# Shaping a minibinder against an MmcQ/YjbR family protein

The target, an MmcQ/YjbR family DNA-binding protein from an Oscillospiraceae bacterium: MTREELEIMILDRYGVRADYPFEDDLETGVFRHTGTGKWFALAMNINAQKLGKCEKMQTSVVNLKCAPEIIESLVGKEPGIYRAYHMNKLHWLTAVLSECTSDILSWLLDISYDLTRGKKKGLSH

The starting binder, 66 residues long: SELEEALDDERMSAELVGLMIYDQLRASSNSDLPKRISKEDLLELVREAGYVYNPDEIDPDAFLSQ

Predicted structure:
């Protein structure tokens, strides 16, 4: 999916628009819970080489919070899912938007949204 | 170069940490601070706060300011 499609999906599902907090970077968007302001998604463009790819090309990604067990089951097995770039690799993952299905992204978004809702634990009981 | 890419990675990590600190400042009882801020001002905020961070442990959900 595209970055625009991701933003539409998040708006439709959670009623949240991206914040663009950097005056000098209009491509890095933060999705926050309305009440707490906590981040549940970070969308950015990164060099694909940061994910271990050969090509120096910009790719659109989203960082999402996830359970360590789920991250381990997806990385290296599910297309488009990578260890988090610039975030904790045990509790966050990086999803490449062009490589993921909307079903996988919507599922991972729900997980991240629930984990960051201001509830205590990183894993559901 | 590898050095230039490592410095860019470290800068991006510091910018994200700076934004997490800025979020807490904006969420405080006096939140007249602008919603947008330059990356250089965020880097200065990290320096002024004296925040020590590990790039592999950056977690906006578990971030605690001093």
């Amino acid at each position: 999916m595209t970055r625009e499609e991701l933003e539409i999906m998040i708006l439709d599902r959670y009623g949240v628009r991206a914040d663009y907090p950097f005056e000098d970077d209009l491509e890095t968007g933060v999705f926050r819970h309305t009440g707490t302001g906590k981040w549940f998604a970070l969308a950015m463009n990164i060099n694909a080489q940061k994910l271990g790819k050969c090509e120096k090309m910009q790719t659109s990604v989203v960082n999402l919070k996830c359970a360590p067990e789920i991250i381990e089951s997806l990385v290296g097995k599910e297309p488009g899912i990578y260890r988090a770039y610039h975030m904790n690799k045990l509790h966050w993952l990086t999803a490449v938007l062009s490589e993921c299905t909307s079903d996988i992204l919507s599922w991972l978004l729900d997980i991240s949204y629930d984990l960051t809702r201001g509830k205590k634990k990183g894993l559901s009981h | 170069s590898e050095l230039e890419e490592a410095l860019d990675d470290e800068r991006m990590s510091a910018e994200l940490v700076g934004l997490m600190i800025y979020d807490q400042l904006r969420a405080s009882s006096n939140s007249d601070l602008p919603k947008r801020i330059s990356k250089e001002d965020l880097l200065e905020l990290v320096r002024e706060a004296g925040y020590v961070y590990n790039p592999d442990e950056i977690d906006p959900d578990a971030f605690l300011s001093q």

The binder's first helix runs past target Tyr85, His86, Trp39 and Phe22. Its middle loop and second helix meet the target loop from Pro21 to Asp25, while its C-terminal loop reaches target Asn88, Trp92 and several lysines. Every structure and binding effect here is a computed estimate, and none has been measured. Mutations are always in the binder, and each mutant is built from and compared with the current lead.

## Helix 1 and the binder's loops

Can we order L19F, I37K and P55L together without worrying about losing binding? No, binding is predicted to drop. In the lead, binder Leu19 nestles against target Pro21, Phe22 and Trp39, Ile37 pairs its backbone with target Pro21 and Glu23, and Pro55 only grazes the site. Phenylalanine may crowd that niche, but the mutant cannot be placed reliably, so the cause stays open.

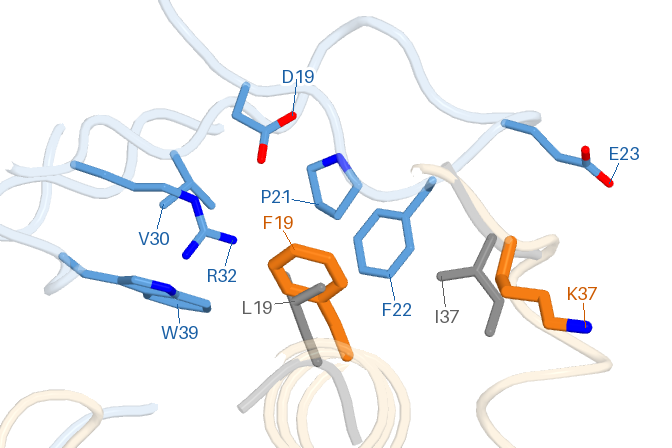
L19F and I37K near target Pro21, Phe22 and Trp39, with old side chains gray, new ones orange and target residues blue. Here and below, any dashes link polar atoms that lie close in one sampled model; a bond that most other predictions lack is treated as absent in the text.

Is binding lower or higher after D23N, I37E and I58M? Much lower, by prediction, and again the pose is uncertain. Binder Asp23 forms a salt bridge with target Arg32 and a hydrogen bond with target Trp39, and asparagine lacks the charge for that bridge. Binder Ile37 and Ile58 bond through their backbones, so the effect of their side chains is harder to read.

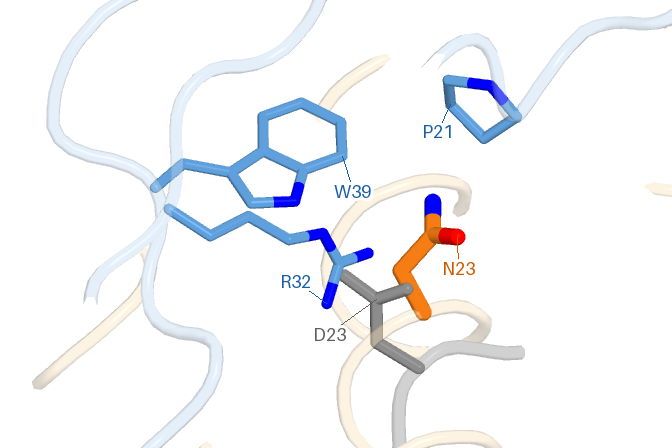
D23N beside target Arg32 and Trp39.

Would the E5I, E57L, D59E mutant bind better or worse than the current lead? Worse, as modelled. Binder Ile5 gains contact with target Lys50, and position 57 stays marginal. Glu59 loses the hydrogen bond Asp59 made to target Trp92, and nearby binder Asp61 lets go of target Lys65. One extra methylene may be enough to misalign this loop.

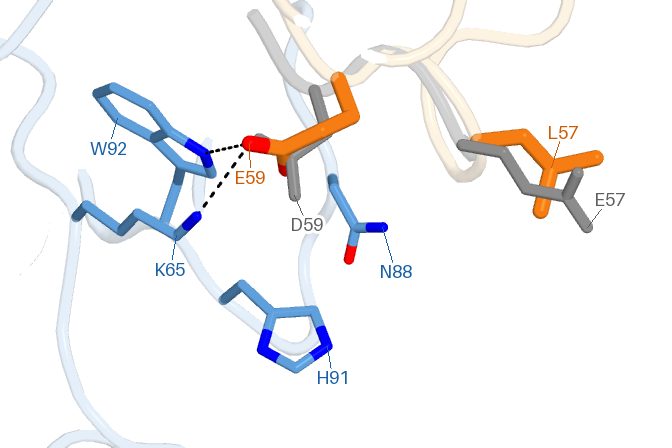
D59E and E57L near target Asn88 and Trp92.

Suppose we are deciding whether to order D23Y, I37F and P60E: does binding improve or decline? It is expected to decline sharply, with no dependable pose. The mutant gives up binder Asp23's charge and puts an acid where Pro60 sat among target Trp39, Met87 and Trp92. Either could be costly, as could the bulkier ring at 37.

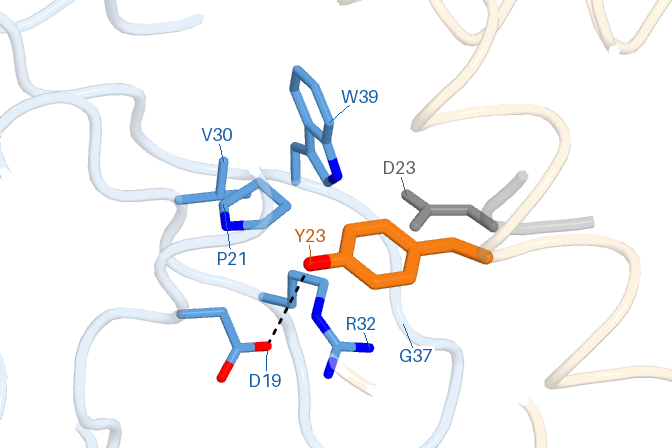
D23Y near target Arg32 and Trp39.

Is binding impaired by D9S, M12I and R36W? Yes, the prediction is weaker. Binder Asp9 held target Lys50 and Tyr85, Met12 leaned on target His86, and Arg36 lay against target Pro21. Serine cannot keep Asp9's salt bridge, though without a trustworthy pose we cannot assign blame.

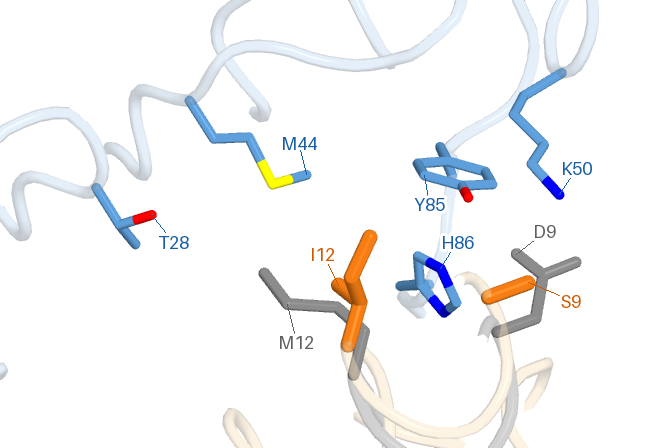
D9S and M12I near target Lys50, Tyr85 and His86.

## Helix 2 and the rim of the site

Can we order L42A, E57N and L64Q and count on keeping binding? Yes, binding is predicted to improve, and all three are carried forward. Shortening binder Leu42 in helix 2 loosens its contact with target Phe22. In the C-terminal loop, Asn57 still just brushes target Asn88, and Gln64 newly skims target Lys38 and Trp39. These faint contacts do not explain the gain.

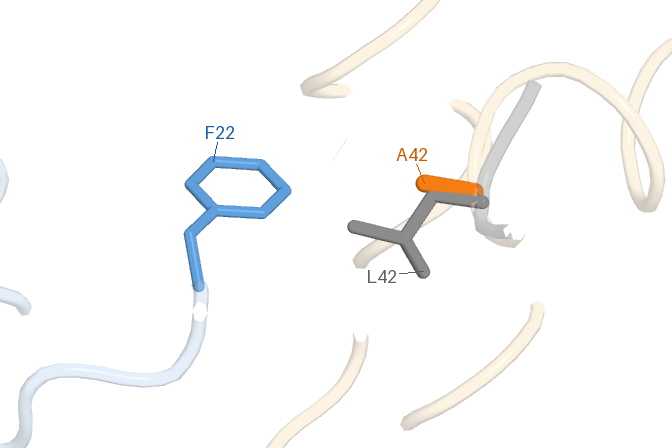
L42A beside target Phe22.

Is binding lower or higher with M12E and R36L? Higher in the model, making this the current lead. Binder Glu12 hydrogen-bonds to target His86, where methionine only rested against it. Leu36 stays against target Pro21 and Glu23 but gives up arginine's bonds to the target backbone. Binder Lys35 also gains a salt bridge to target Asp19. A polar partner plausibly suits the histidine, although neither mutation is tested alone.

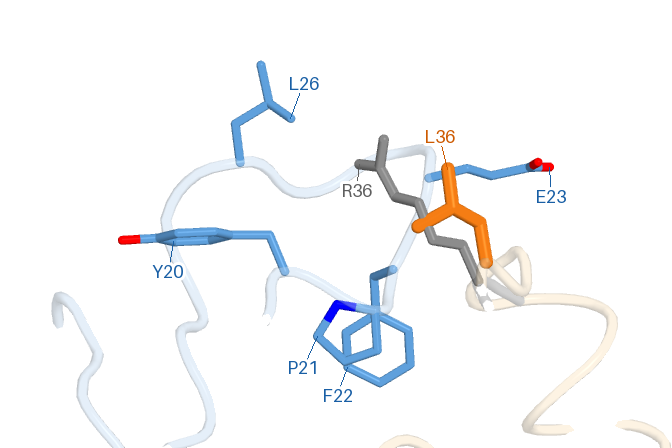
R36L beside target Tyr20, Pro21, Phe22 and Glu23.

## Around target Tyr85 and His86

Would D9W with L36R bind better or worse than the current lead? The computed answer is worse. Binder Trp9 spreads across target Lys50, Tyr85 and His86, but sacrifices Asp9's salt bridge and hydrogen bond. The restored Arg36 bonds to the backbone of target Tyr20. In this setting, added surface apparently fails to repay the lost polar contacts.

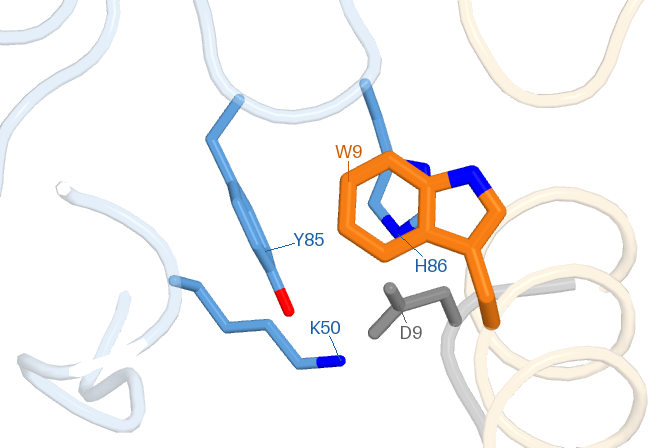
D9W against target Lys50, Tyr85 and His86.

If we order S13I, E15N and P60L, do we get a better or a worse binder? A far worse one, by prediction. In helix 1, Ile13 trades serine's hydrogen bond to target His86 for plain contact, and Asn15 settles against target Phe22. Binder Leu60 keeps only target Met87, losing both tryptophans, and binder Asp59's bond to target Trp92 disappears. Proline's compact, rigid ring probably helps seat this loop.

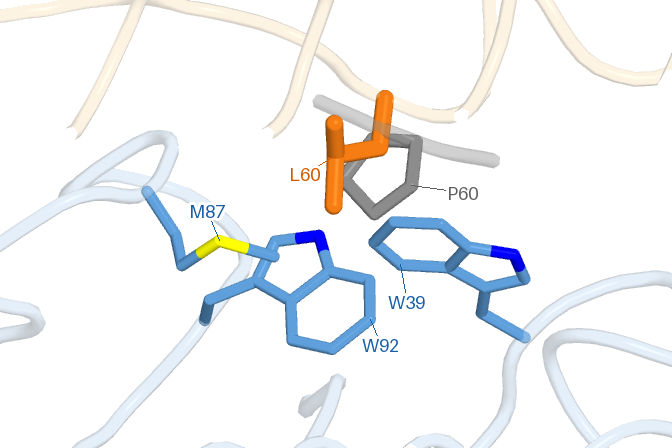
P60L among target Trp39, Met87 and Trp92.

Is binding impaired by D8E, D9W and L36R? Yes, it is modelled as weaker. Binder position 8 makes no lasting contact with either acid. Trp9 touches target Tyr85 and His86 but has no hold on target Lys50, and binder Lys35 loses its salt bridge. Lengthening an acid outside the interface does not rescue the other two mutations.

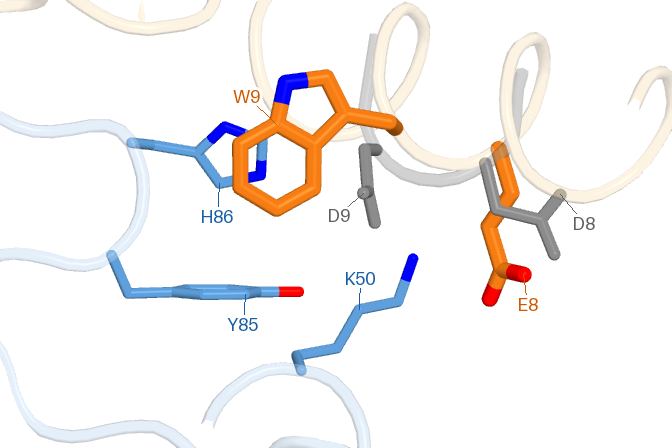
D9W and D8E, shown with target Lys50, Tyr85 and His86.

Can we order L16M, A42S and D59T without risking binding? No, a large drop is expected. Binder Met16 shifts from target Trp39, Leu42 and His86 toward target Phe22 and Thr28, while Ser42 remains peripheral. Thr59 loses target Asn88 and Trp92. Both helix 1 and the C-terminal loop thus give up contacts, and either loss could matter.

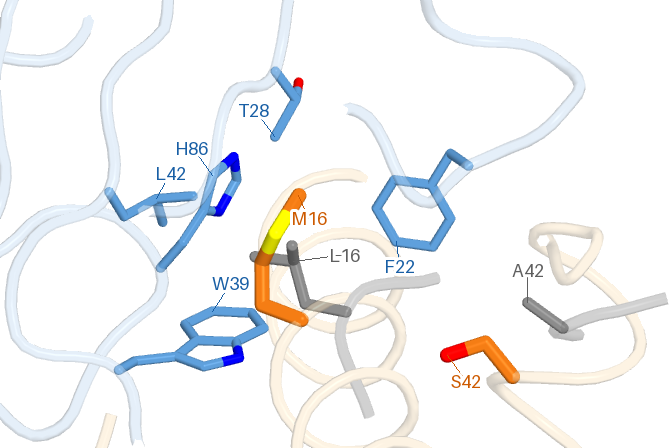
L16M and A42S near target Phe22, Thr28, Trp39 and Leu42.

Is binding lower or higher after D9W, S13A and L36R? Predicted binding is much higher, and all three enter the current lead. Binder Ala13 sits against target His86 in place of serine's hydrogen bond, and Trp9 now bonds to that histidine while covering target Lys50 and Tyr85. Binder Glu12 gains contact with target Met44 and Tyr85, and Glu5 pairs with target Lys56.

Only S13A separates this from the earlier D9W, L36R mutant, so alanine makes the difference in this background. It may free His86 to settle against its new partners.

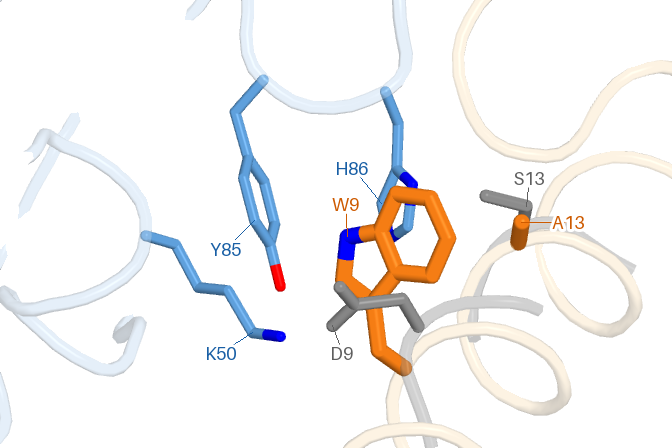
D9W and S13A around target Lys50, Tyr85 and His86.

## The charged contacts

Would the D23W, S38N, D59T mutant bind better or worse than the current lead? Worse, according to the prediction. Binder Trp23 covers a broad patch including target Pro21, Val30 and Trp39, but forfeits the salt bridge to target Arg32. Asn38 gains contact with target Glu23, while Thr59 again loses target Trp92. Extra bulk seems a poor substitute for well-placed acids.

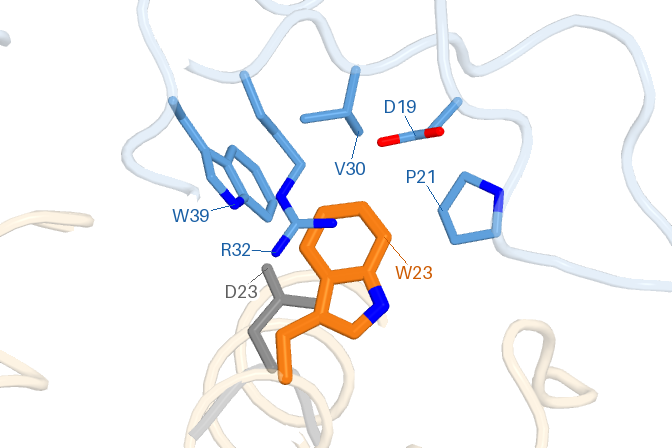
D23W against target Pro21, Val30, Arg32 and Trp39.

We are weighing an order for E15Q with D61E: does it bind better or worse? Worse, as computed. Binder Gln15 touches target Phe22 just as glutamate did. Glu61 keeps the salt bridge to target Lys65 but loses target Lys38 and Thr116, and binder Asp59 loses its bond to target Trp92. The charge is unchanged at 61, so length probably matters there.

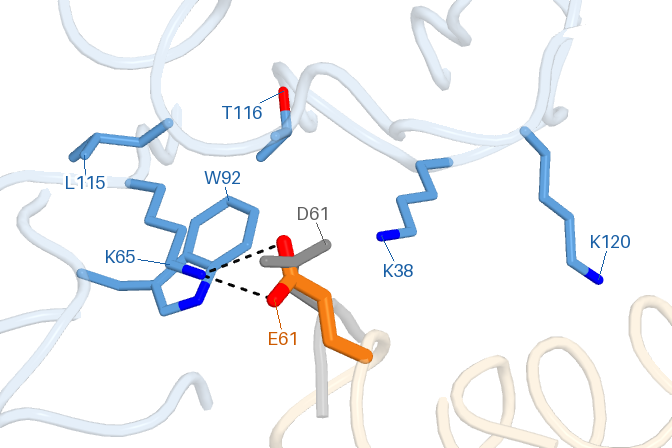
D61E near target Lys38, Lys65 and Thr116.

Is binding impaired by E12S, L16I and K35E? Yes, severely in the model. Binder Ser12 still bonds to target His86 but no longer reaches target Met44 or Tyr85. Ile16 swaps target Leu42 for target Trp39. Reversing the charge at binder 35 removes the salt bridge to target Asp19, and binder Trp9's hydrogen bond also goes. Several losses probably add up.

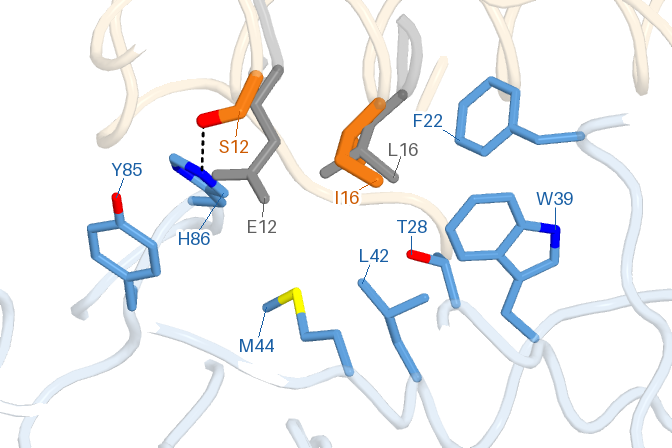
L16I and E12S near target Trp39, Leu42, Met44, Tyr85 and His86.

Can we order E12L, R36F and D59S with no fear for binding? No, it is predicted to fall steeply. Binder Leu12 keeps contact with target Met44 and His86 but cannot make glutamate's hydrogen bonds. Phe36 shifts from target Glu23 toward target Tyr20, and Ser59 disengages. Taken with the serine mutant, this suggests position 12 needs both reach and a polar tip.

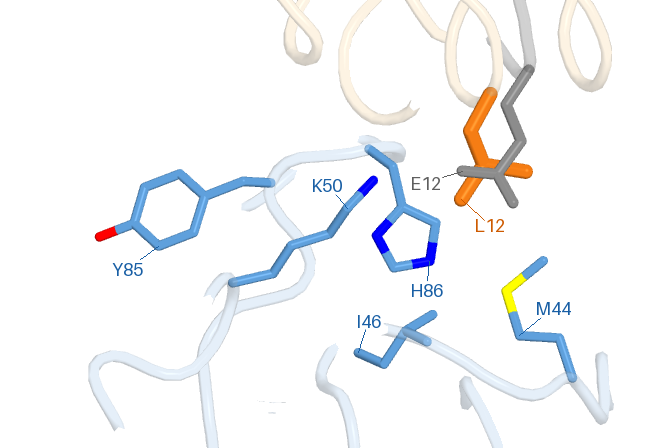
E12L near target Met44, Tyr85 and His86.

## Helix 1 and the C-terminal loop

Is binding lower or higher after W9Y, K39N and D61A? Lower, by prediction. Binder Tyr9 keeps tryptophan's partners and adds a bond to the backbone of target His86. Asn39, however, loses target Asp24 and Asp25, and Ala61 abandons target Lys38 and Lys65. The missing salt bridges look likelier causes than the ring swap.

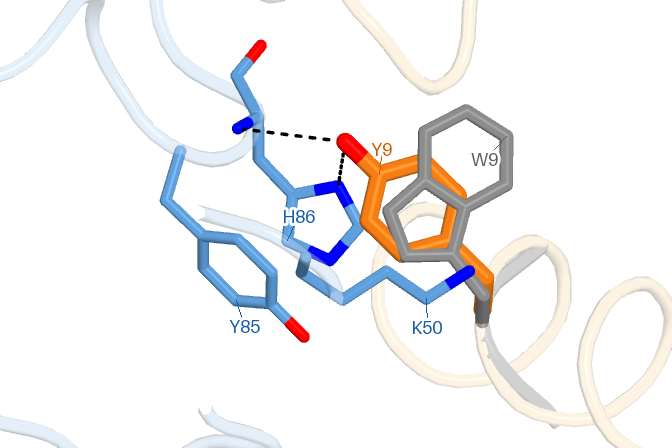
W9Y against target Lys50, Tyr85 and His86.

Would M20Y with N57H bind better or worse than the current lead? Far worse, as modelled. Binder Tyr20 rests on target Trp39 as methionine did. His57 loses the bonds Asn57 makes in this lead to target Asn88 and the His86 backbone, and binder Trp9 and Glu12 each lose a hydrogen bond. Either larger side chain might be disturbing the fit around target His86.

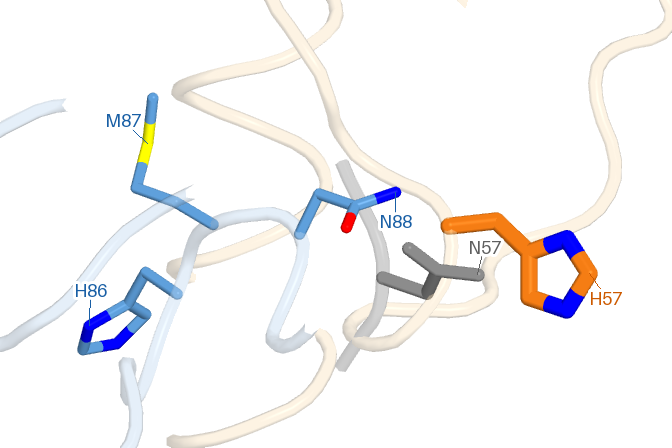
N57H near target His86, Met87 and Asn88.

Say we order D56G, I58L and D59N: is that a better or a worse binder? It is expected to be worse. Binder Leu58 preserves isoleucine's contacts, but Gly56 loses the salt bridge to target Lys89. Asn59 drifts from target Asn88 and Trp92, and binder Asp61 loses much of its grip. This loop's acids appear to work together.

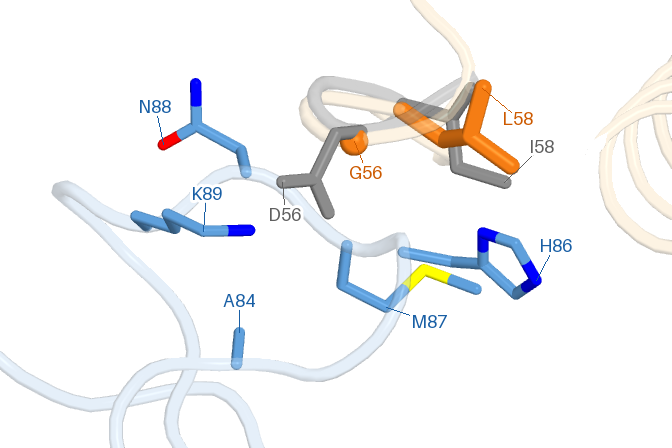
I58L and D56G along target His86 to Lys89.

## What this target wants

The best design overall carries D9W, M12E, S13A, L42A, E57N and L64Q, with Arg36 restored. It is predicted to bind far better than the start, with a confidently modelled interface.

Its sequence: SELEEALDWEREAAELVGLMIYDQLRASSNSDLPKRISKEDALELVREAGYVYNPDNIDPDAFQSQ

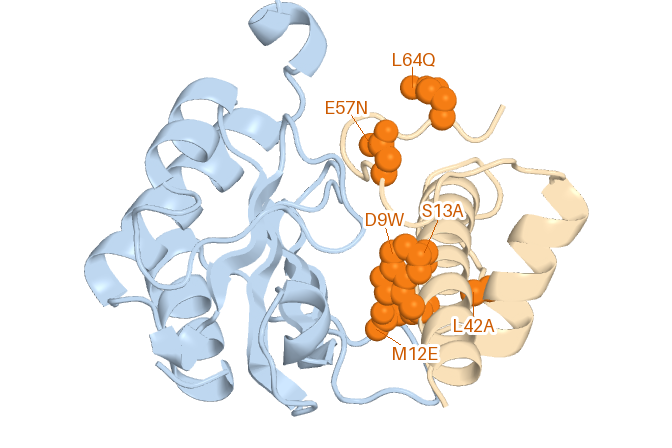
The whole final complex, with the target pale blue, the binder pale orange and side chains that differ from the start as orange spheres.

Around target Tyr85 and His86, the predictions favor tryptophan at binder position 9 together with alanine at 13, and a long, polar glutamate at 12. Further along helix 1, they favor keeping Leu16, Leu19 and Met20 against the nonpolar patch around target Phe22, Trp39 and Leu42. Binder Ile37 holds the target's Pro21 to Glu23 stretch through backbone bonds.

They also favor matched charges: binder Asp23 with target Arg32, Lys35 with target Asp19, and Lys39 with target Asp25. In the binder's C-terminal loop, the preferred pattern is Asp56 facing target Lys89, Asn57 and Ile58 bonding along target His86 to Asn88, Asp59 on target Trp92, Pro60 between the target's tryptophans, and Asp61 reaching target Lys38 and Lys65.

The predictions argue against lengthening or neutralizing that loop's aspartates, replacing its proline, trading Asp23 for bulk, or introducing Trp9 while Ser13 remains. Because the mutations arrive in groups, most of these preferences are inferences from recurring patterns.